User: The target is a bacterial GAF domain-containing protein, possibly just one domain of it. Its sequence is: MSRRALELFSEAADHVRSDFGPEKACRLVESALSDLIGFRLLTILRVEGTLVRRMHSSDPAGYSVGGTKDITADAWLRAMLDAGRPVVSETSEQVRERFPDHDAIFSLGCGAVLNVPVVSAGKTLGSLNLLHEAGQYSWEHALVARPFAMLLALAWTAR
My starting antibody Fv, with each chain numbered sequentially, is: VH: EVQLVESGGGLVQPGGSLRLSCAASGYDPSLVGTHWVRQAPGKGLEWVGMIGRESGTTRFNPNFKDRFTISADTSKNTAYLQMNSLRAEDTAVYYCATKYILTKALAYWGQGTLVTVSS VL: DIQMTQSPSSLSASVGDRVTITCKSSQSLYYSGSNENYLAWYQQKPGKAPKLLIYWASDLESGVPSRFSGSGSGTDFTLTISSLQPEDFATYYCQQYFSRTRTFGQGTKVEIK

Folding the sequences together gives this model.
């Protein structure tokens, strides 16, 4: 993890320690990852029974909160959440194969997706998702993002 | 204490190019991104775009995306605004700014650098 | 783009006056996910850079005097200066950061009467 990434993580962690609001944690993670990794869109989903609900969007005008997806109806989503490990979709072809909403992703000018499950005590609580142009994401980006997903887990479970 | 200093402004002919610099000094881990905002003489503020300093990912006001580019050199703590095909309407003071990690509001601003596009 | 319209474009006031500036957006700046309105207010004095006064519509930036306050939600927002001081004669801008493109209001100039 770069020195800059450690600095931003430490700053975000200080805020999470003193103010546990789940929404504030999402804003911190968005701001830090915008600087460290970059994205055209960042979303944060929370698992609610058999659904995931979008609780945060970096583009609230175009991608509002409250949207849901049925986990049981999306095999790729279910597999990603069950594995609890990051997934990198590097190419437009991978995005087309994996995401039922790939046309929406393409309309944003995106062709790469980074999915980082939010996990606590072996249970996936949600997913941190970053979208960017094709070829923009690698496993190194997943490694940088994963500690920030742990901050989300902390903020969500500390209540 | 963080300071932002713009440089590289000056007089340029229509159709010309100019590169502005935004040098950051001091250290504050709570500050993220570099934004460019301009102000034509006697006019209001107009957001030009931004860059994530380490990521290099940019976002632009659509009015500028074809003529302007933003880059950063993290080793120098400096962001750049490259302006091409300049027009008289691009005459303005150009500011750089940064924000706190907690807010999207532009908390710290440089002093600005004047660009004049005139024959 | 989200259009931001300020009223009035200018006003004249005396020291000690209560000053109210309004800002209207072409669409709601309220985001239920964060329970926040994505609006900031800036002060700019001649020859100087803008200075952040208020973020999230109503949160006062550190070091900003308590005579400044922000209010409103959705599409209608207000900056209030409870008792105008000599250093408050300036131009004030609202700015939305709800969309991917940030936009400012046209500004409100506060002048000495």
């Amino acid at each position: 993890m770069s020195r800059r990434a450690l600095e931003l993580f430490s700053e975000a962690a200080d805020h999470v320690r003193s103010d546990f609001g789940p929404e504030k944690a999402c804003r911190l993670v968005e701001s830090a990852l915008s600087d460290l990794i970059g994205f055209r869109l960042l979303t944060i989903l929370r698992v609610e029974g058999t659904l995931v609900r979008r609780m945060h969007s970096s583009d609230p005008a175009g991608y509002s909160v409250g949207g849901t997806k049925d986990i049981t109806a999306d095999a790729w989503l279910r597999a990603m959440l069950d594995a609890g490990r990051p997934v990198v979709s590097e190419t437009s072809e991978q995005v087309r194969e994996r995401f039922p909403d790939h046309d929406a992703i393409f309309s944003l000018g995106c062709g790469a997706v980074l999915n980082v499950p939010v996990v606590s005590a072996g249970k996936t609580l949600g997913s941190l998702n970053l979208l960017h142009e094709a070829g923009q994401y690698s496993w190194e980006h997943a490694l940088v993002a994963r500690p920030f997903a742990m901050l989300l887990a902390l903020a969500w479970t500390a209540r | 204490e963080v300071q932002l200093v713009e440089s590289g402004g000056g007089l340029v002919q229509p159709g010309g190019s100019l590169r502005l610099s935004c040098a950051a000094s001091g250290y504050d881990p709570s500050l993220v991104g570099t934004h460019w905002v301009r102000q034509a003489p006697g006019k209001g503020l107009e957001w030009v775009g931004m860059i994530g300093r380490e990521s290099g990912t940019t976002r632009f006001n659509p009015n500028f995306k074809d003529r302007f580019t933003i880059s950063a050199d993290t080793s120098k703590n400096t962001a750049y605004l490259q302006m091409n095909s300049l027009r008289a309407e691009d005459t303005a003071v150009y500011y750089c700014a940064t924000k706190y990690i907690l807010t999207k509001a532009l908390a710290y601003w440089g002093q600005g650098t004047l660009v004049t596009v005139s024959s | 783009d989200i259009q931001m319209t300020q009223s009035p474009s200018s006003l004249s006031a005396s020291v000690g006056d209560r000053v109210t500036i309004t800002c209207k957006s072409s669409q709601s700046l309220y985001y239920s996910g964060s329970n926040e309105n994505y609006l900031a207010w800036y002060q700019q004095k001649p020859g100087k850079a803008p200075k952040l006064l208020i973020y999230w519509a109503s949160d006062l930036e550190s070091g900003v005097p308590s005579r400044f306050s922000g209010s409103g939600s959705g599409t209608d927002f207000t900056l209030t200066i409870s008792s105008l001081q000599p250093e408050d004669f300036a131009t004030y801008y609202c700015q939305q950061y709800f969309s991917r493109t940030r936009t400012f209001g046209q500004g409100t100039k506060v002048e000495i009467k």
Where is the site?

Reply: It spans the target's helical residues from Arg4 to Ile37, with nearby strand and loop residues including Arg40, Asp59 and Pro60. I label antibody residues heavy or light; all others are the target's. These structures and binding outcomes are predictions, with no measurements behind them. Each candidate is compared with the parent, the best design so far.

User: Does swapping heavy Ile101 to Lys make binding tighter or looser?

Reply: Far looser, by prediction. In CDR-H3, the isoleucine rests against target Leu28 and Ala32, and its backbone hydrogen-bonds to Ser31. Lysine yields no reliable pose, perhaps because a charge sits poorly on this hydrophobic patch.

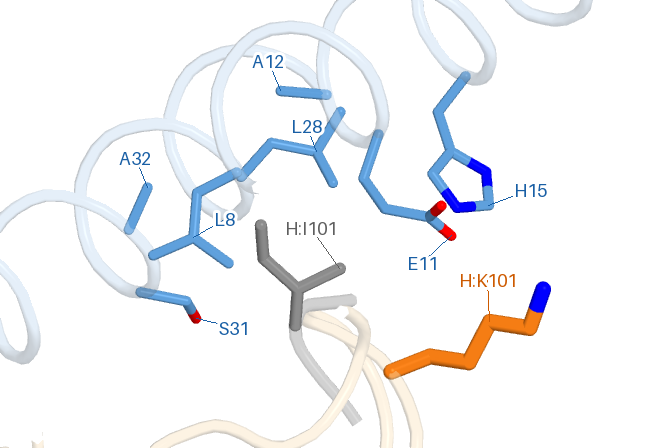
Heavy Ile101 to Lys, laid onto the parent's pose near target Leu28, Ser31 and Ala32, with the old side chain gray, the new one orange and target residues blue. Dashes in these pictures mark polar contacts in a single prediction; some don't hold up in repeat predictions, and the text doesn't count them.

User: Does heavy Gly52 to Ser do anything to binding?

Reply: Yes, it greatly weakens predicted binding. This CDR-H2 glycine only grazes target Ser34 and Asp35, yet serine leaves the pose uncertain. There may be no room for a side chain.

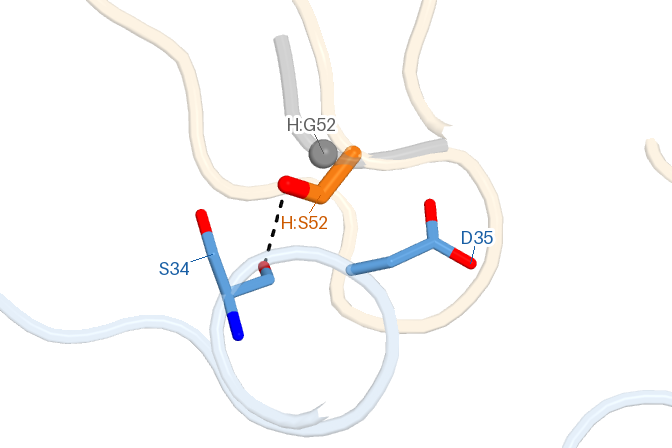
Heavy Gly52 to Ser beside target Ser34 and Asp35.

User: I'm deciding whether to order heavy Gly52 to Glu. Is it better or worse?

Reply: Much worse; expected binding drops. Glutamate hydrogen-bonds to target Ser34 and lies against Asp35, bringing two negative charges together. Heavy Leu31 loses its backbone bond to Arg4, and heavy Val32 loses Leu8 and Asp35. Since serine also fares badly, crowding is the likely shared cause, with repulsion added here.

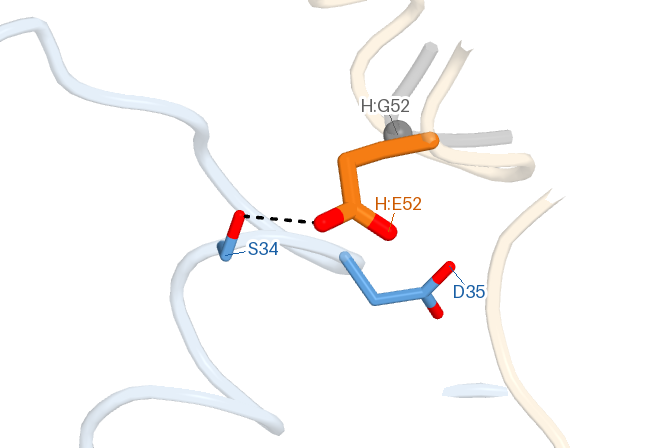
Heavy Gly52 to Glu beside target Ser34 and Asp35.

User: How does heavy Val32 to Ala affect the favourability of binding?

Reply: It goes down sharply in the model. The CDR-H1 valine nestles against target Leu8 and Asp35, while alanine gives no dependable pose. Removing two methyl groups probably leaves a gap.

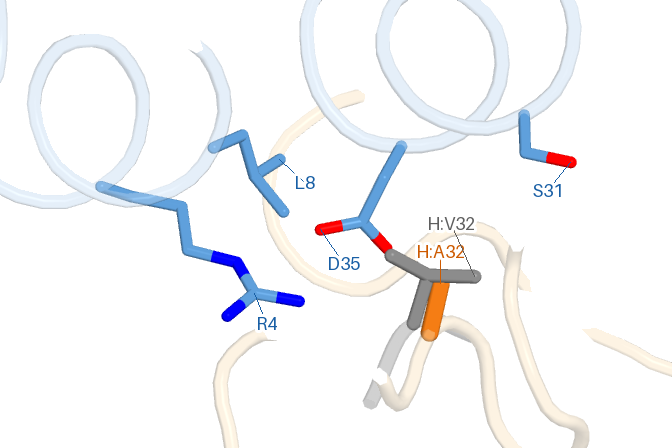
Heavy Val32 to Ala near target Leu8 and Asp35.

User: Does light Ser34 to Val bind more tightly or more loosely?

Reply: More loosely, as predicted. The CDR-L1 serine just brushes target Glu23 and Arg27, whereas valine presses against Glu23. A nonpolar group may be poor company for these charged residues.

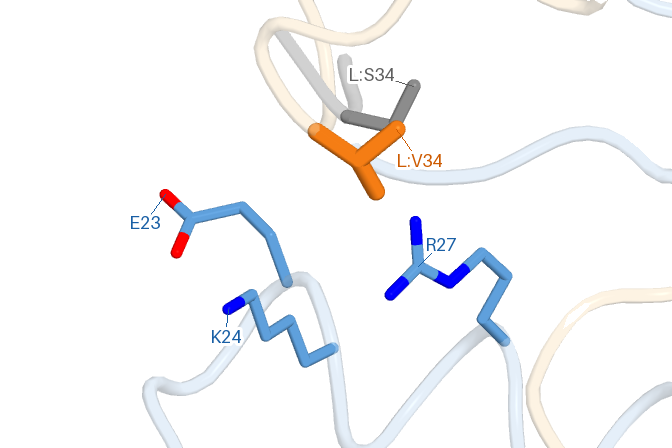
Light Ser34 to Val near target Glu23 and Arg27.

User: Does light Arg100 to Asn change binding at all?

Reply: Yes, it strengthens predicted binding, and this candidate becomes the parent. The CDR-L3 arginine hydrogen-bonds to the backbone of target Arg40, but puts like charges close together. Asparagine gives up that bond while staying against Asp59. Heavy Thr58 gains a backbone bond to Arg40, and heavy Arg59 bonds to the backbones of Phe39 and Arg40, though light Tyr31 loses Ser64. Relieving the repulsion plausibly lets the heavy chain settle in.

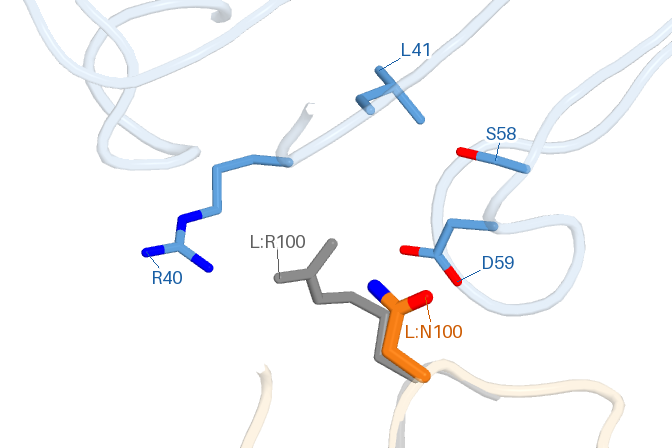
Light Arg100 to Asn near target Arg40 and Asp59.

User: Would heavy Thr103 to Ser be a better or worse one to order?

Reply: Neither; expected binding is about the same, so the parent stays. Neither residue makes lasting contact with the target from this CDR-H3 position, which probably explains the tolerance.

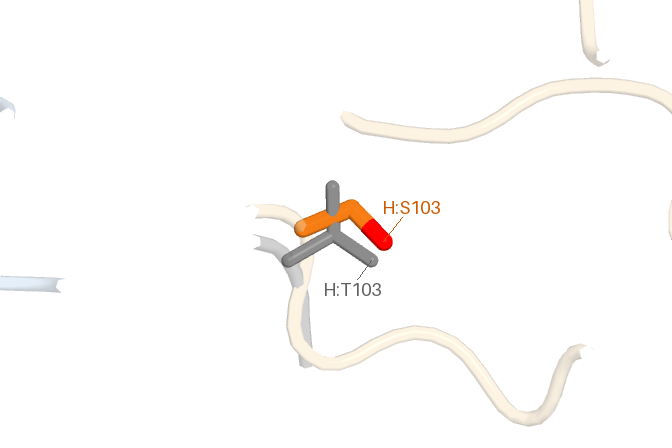
Heavy Thr103 to Ser, with no target residue close enough to draw.

User: What happens to the favourability of binding with heavy Ile101 to Gln?

Reply: The computed favourability goes down. Glutamine keeps the backbone bond to target Ser31, lies against Ser31 and Leu28, and hydrogen-bonds to the Leu28 backbone, but loses isoleucine's contact with Ala32. Together with lysine, this suggests that hydrophobic fit matters more here than an extra polar bond.

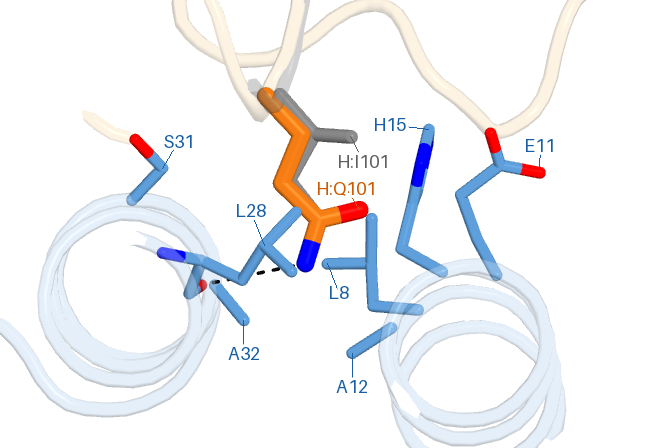
Heavy Ile101 to Gln near target Leu28, Ser31 and Ala32.

User: Is binding tighter or looser with heavy Lys99 to Arg?

Reply: Tighter in the model, so the swap joins light Asn100 in the parent. The CDR-H3 lysine scarcely reaches target Ser31. Arginine hydrogen-bonds to it, and heavy Ile101 now leans on Ser31 too. Arginine's longer reach and broad hydrogen-bonding tip probably close the gap.

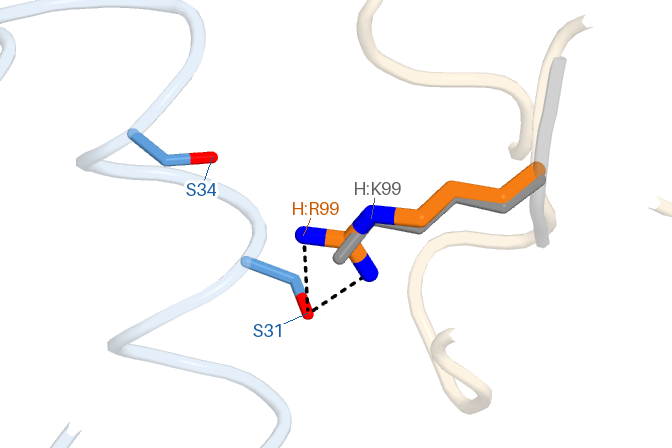
Heavy Lys99 to Arg near target Ser31 and Ser34.

User: Does heavy Ser55 to Thr have any effect?

Reply: Yes, it severely weakens predicted binding. This CDR-H2 serine hydrogen-bonds to the backbone of target Ser34, pairs backbone to backbone with Asp35 and touches Ile37. Threonine produces no trustworthy pose. It keeps the hydroxyl, so its extra methyl may not fit so close to the target's main chain.

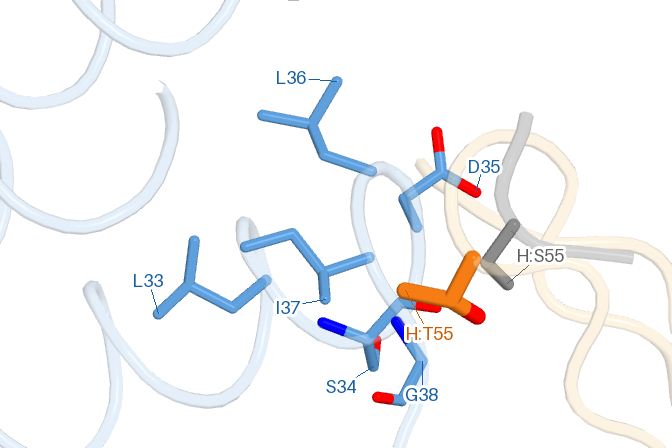
Heavy Ser55 to Thr, laid onto the parent's pose near target Ser34, Asp35 and Ile37.

User: If I order heavy Gly33 to Asn, should I expect better or worse binding?

Reply: Neither; it is predicted to be about the same, and the parent keeps glycine. Both residues bond to target Asp35 through their backbone in CDR-H1. Asparagine adds a hydrogen bond to Ser34, which may only repay the cost of shedding water.

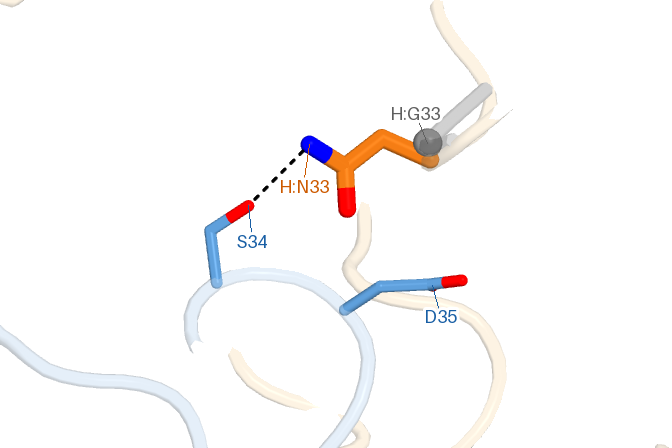
Heavy Gly33 to Asn beside target Ser34 and Asp35.

User: How does heavy Glu54 to Leu affect binding favourability?

Reply: It falls, by prediction. Leucine preserves this CDR-H2 position's packing against target Arg4 and Leu36 and its backbone pairing with Asp35, but loses glutamate's hydrogen bond to Ser2. That bond, and perhaps a negative charge near Arg4, seem to matter.

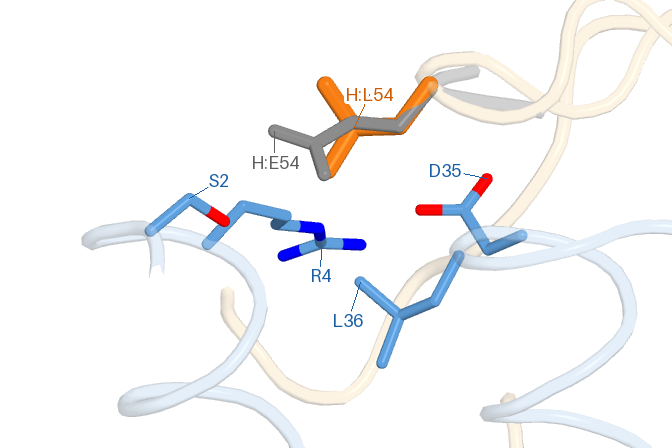
Heavy Glu54 to Leu near target Ser2, Arg4 and Leu36.

User: Does light Asn100 to Arg tighten or loosen binding?

Reply: It loosens modelled binding, so asparagine stays. The restored arginine still touches target Asp59 but again brings its charge near Arg40, and the bonds from heavy Thr58 and heavy Arg59 to the Phe39–Arg40 stretch vanish. This mirrors the earlier swap and supports repulsion as the explanation.

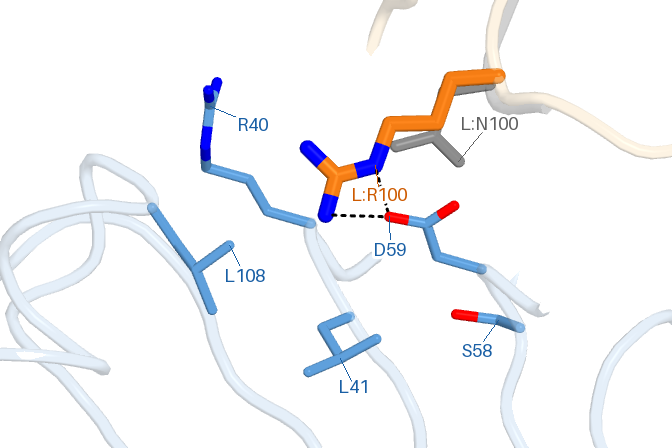
Light Asn100 to Arg near target Arg40 and Asp59.

User: Does light Ser34 to Asp make a difference?

Reply: Yes, it strengthens predicted binding, and it is carried forward. Where serine hardly meets the target, aspartate forms a salt bridge with Arg27. Heavy Leu102 also gains a backbone bond to Arg27, and light Tyr31 now touches and hydrogen-bonds to His56. Given valine's result, complementary charge appears to count for more here than mere contact.

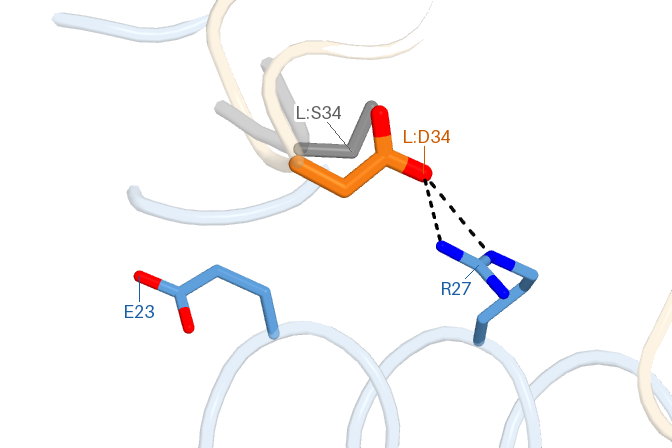
Light Ser34 to Asp near target Glu23 and Arg27.

User: Which design is best overall?

Reply: The one combining light Arg100 to Asn, heavy Lys99 to Arg and light Ser34 to Asp. It is predicted to bind far better than the starting antibody, with a confidently modelled interface.
Its sequence is: VH: EVQLVESGGGLVQPGGSLRLSCAASGYDPSLVGTHWVRQAPGKGLEWVGMIGRESGTTRFNPNFKDRFTISADTSKNTAYLQMNSLRAEDTAVYYCATRYILTKALAYWGQGTLVTVSS VL: DIQMTQSPSSLSASVGDRVTITCKSSQSLYYSGDNENYLAWYQQKPGKAPKLLIYWASDLESGVPSRFSGSGSGTDFTLTISSLQPEDFATYYCQQYFSNTRTFGQGTKVEIK

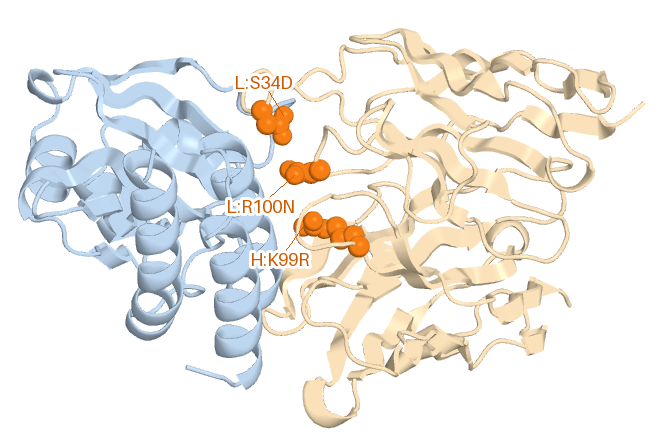
The whole final complex, with the target pale blue, the antibody pale orange and side chains that differ from the start as orange spheres.

User: So what does this target want from a binder?

Reply: The predictions favor a close fit around target Ser34 and Asp35, with glycine at heavy 52, serine at heavy 55 and valine at heavy 32. They favor hydrophobic heavy Ile101 against Leu28 and Ala32, heavy Arg99 reaching Ser31, and heavy Glu54 bonding to Ser2. On the light chain, they prefer acidic Asp34 facing target Arg27 and neutral Asn100 near Arg40. Heavy Lys104 pairs with Glu30, and light Tyr31 and light Phe98 cover Pro60, though no swap tests them.

The things to avoid are added bulk at heavy 52 or 55, a smaller side chain at heavy 32, polar or charged groups at heavy 101, nonpolar replacements at heavy 54 or light 34, and positive charge at light 100. Heavy 33 and 103 tolerate the swaps tried, with no predicted gain.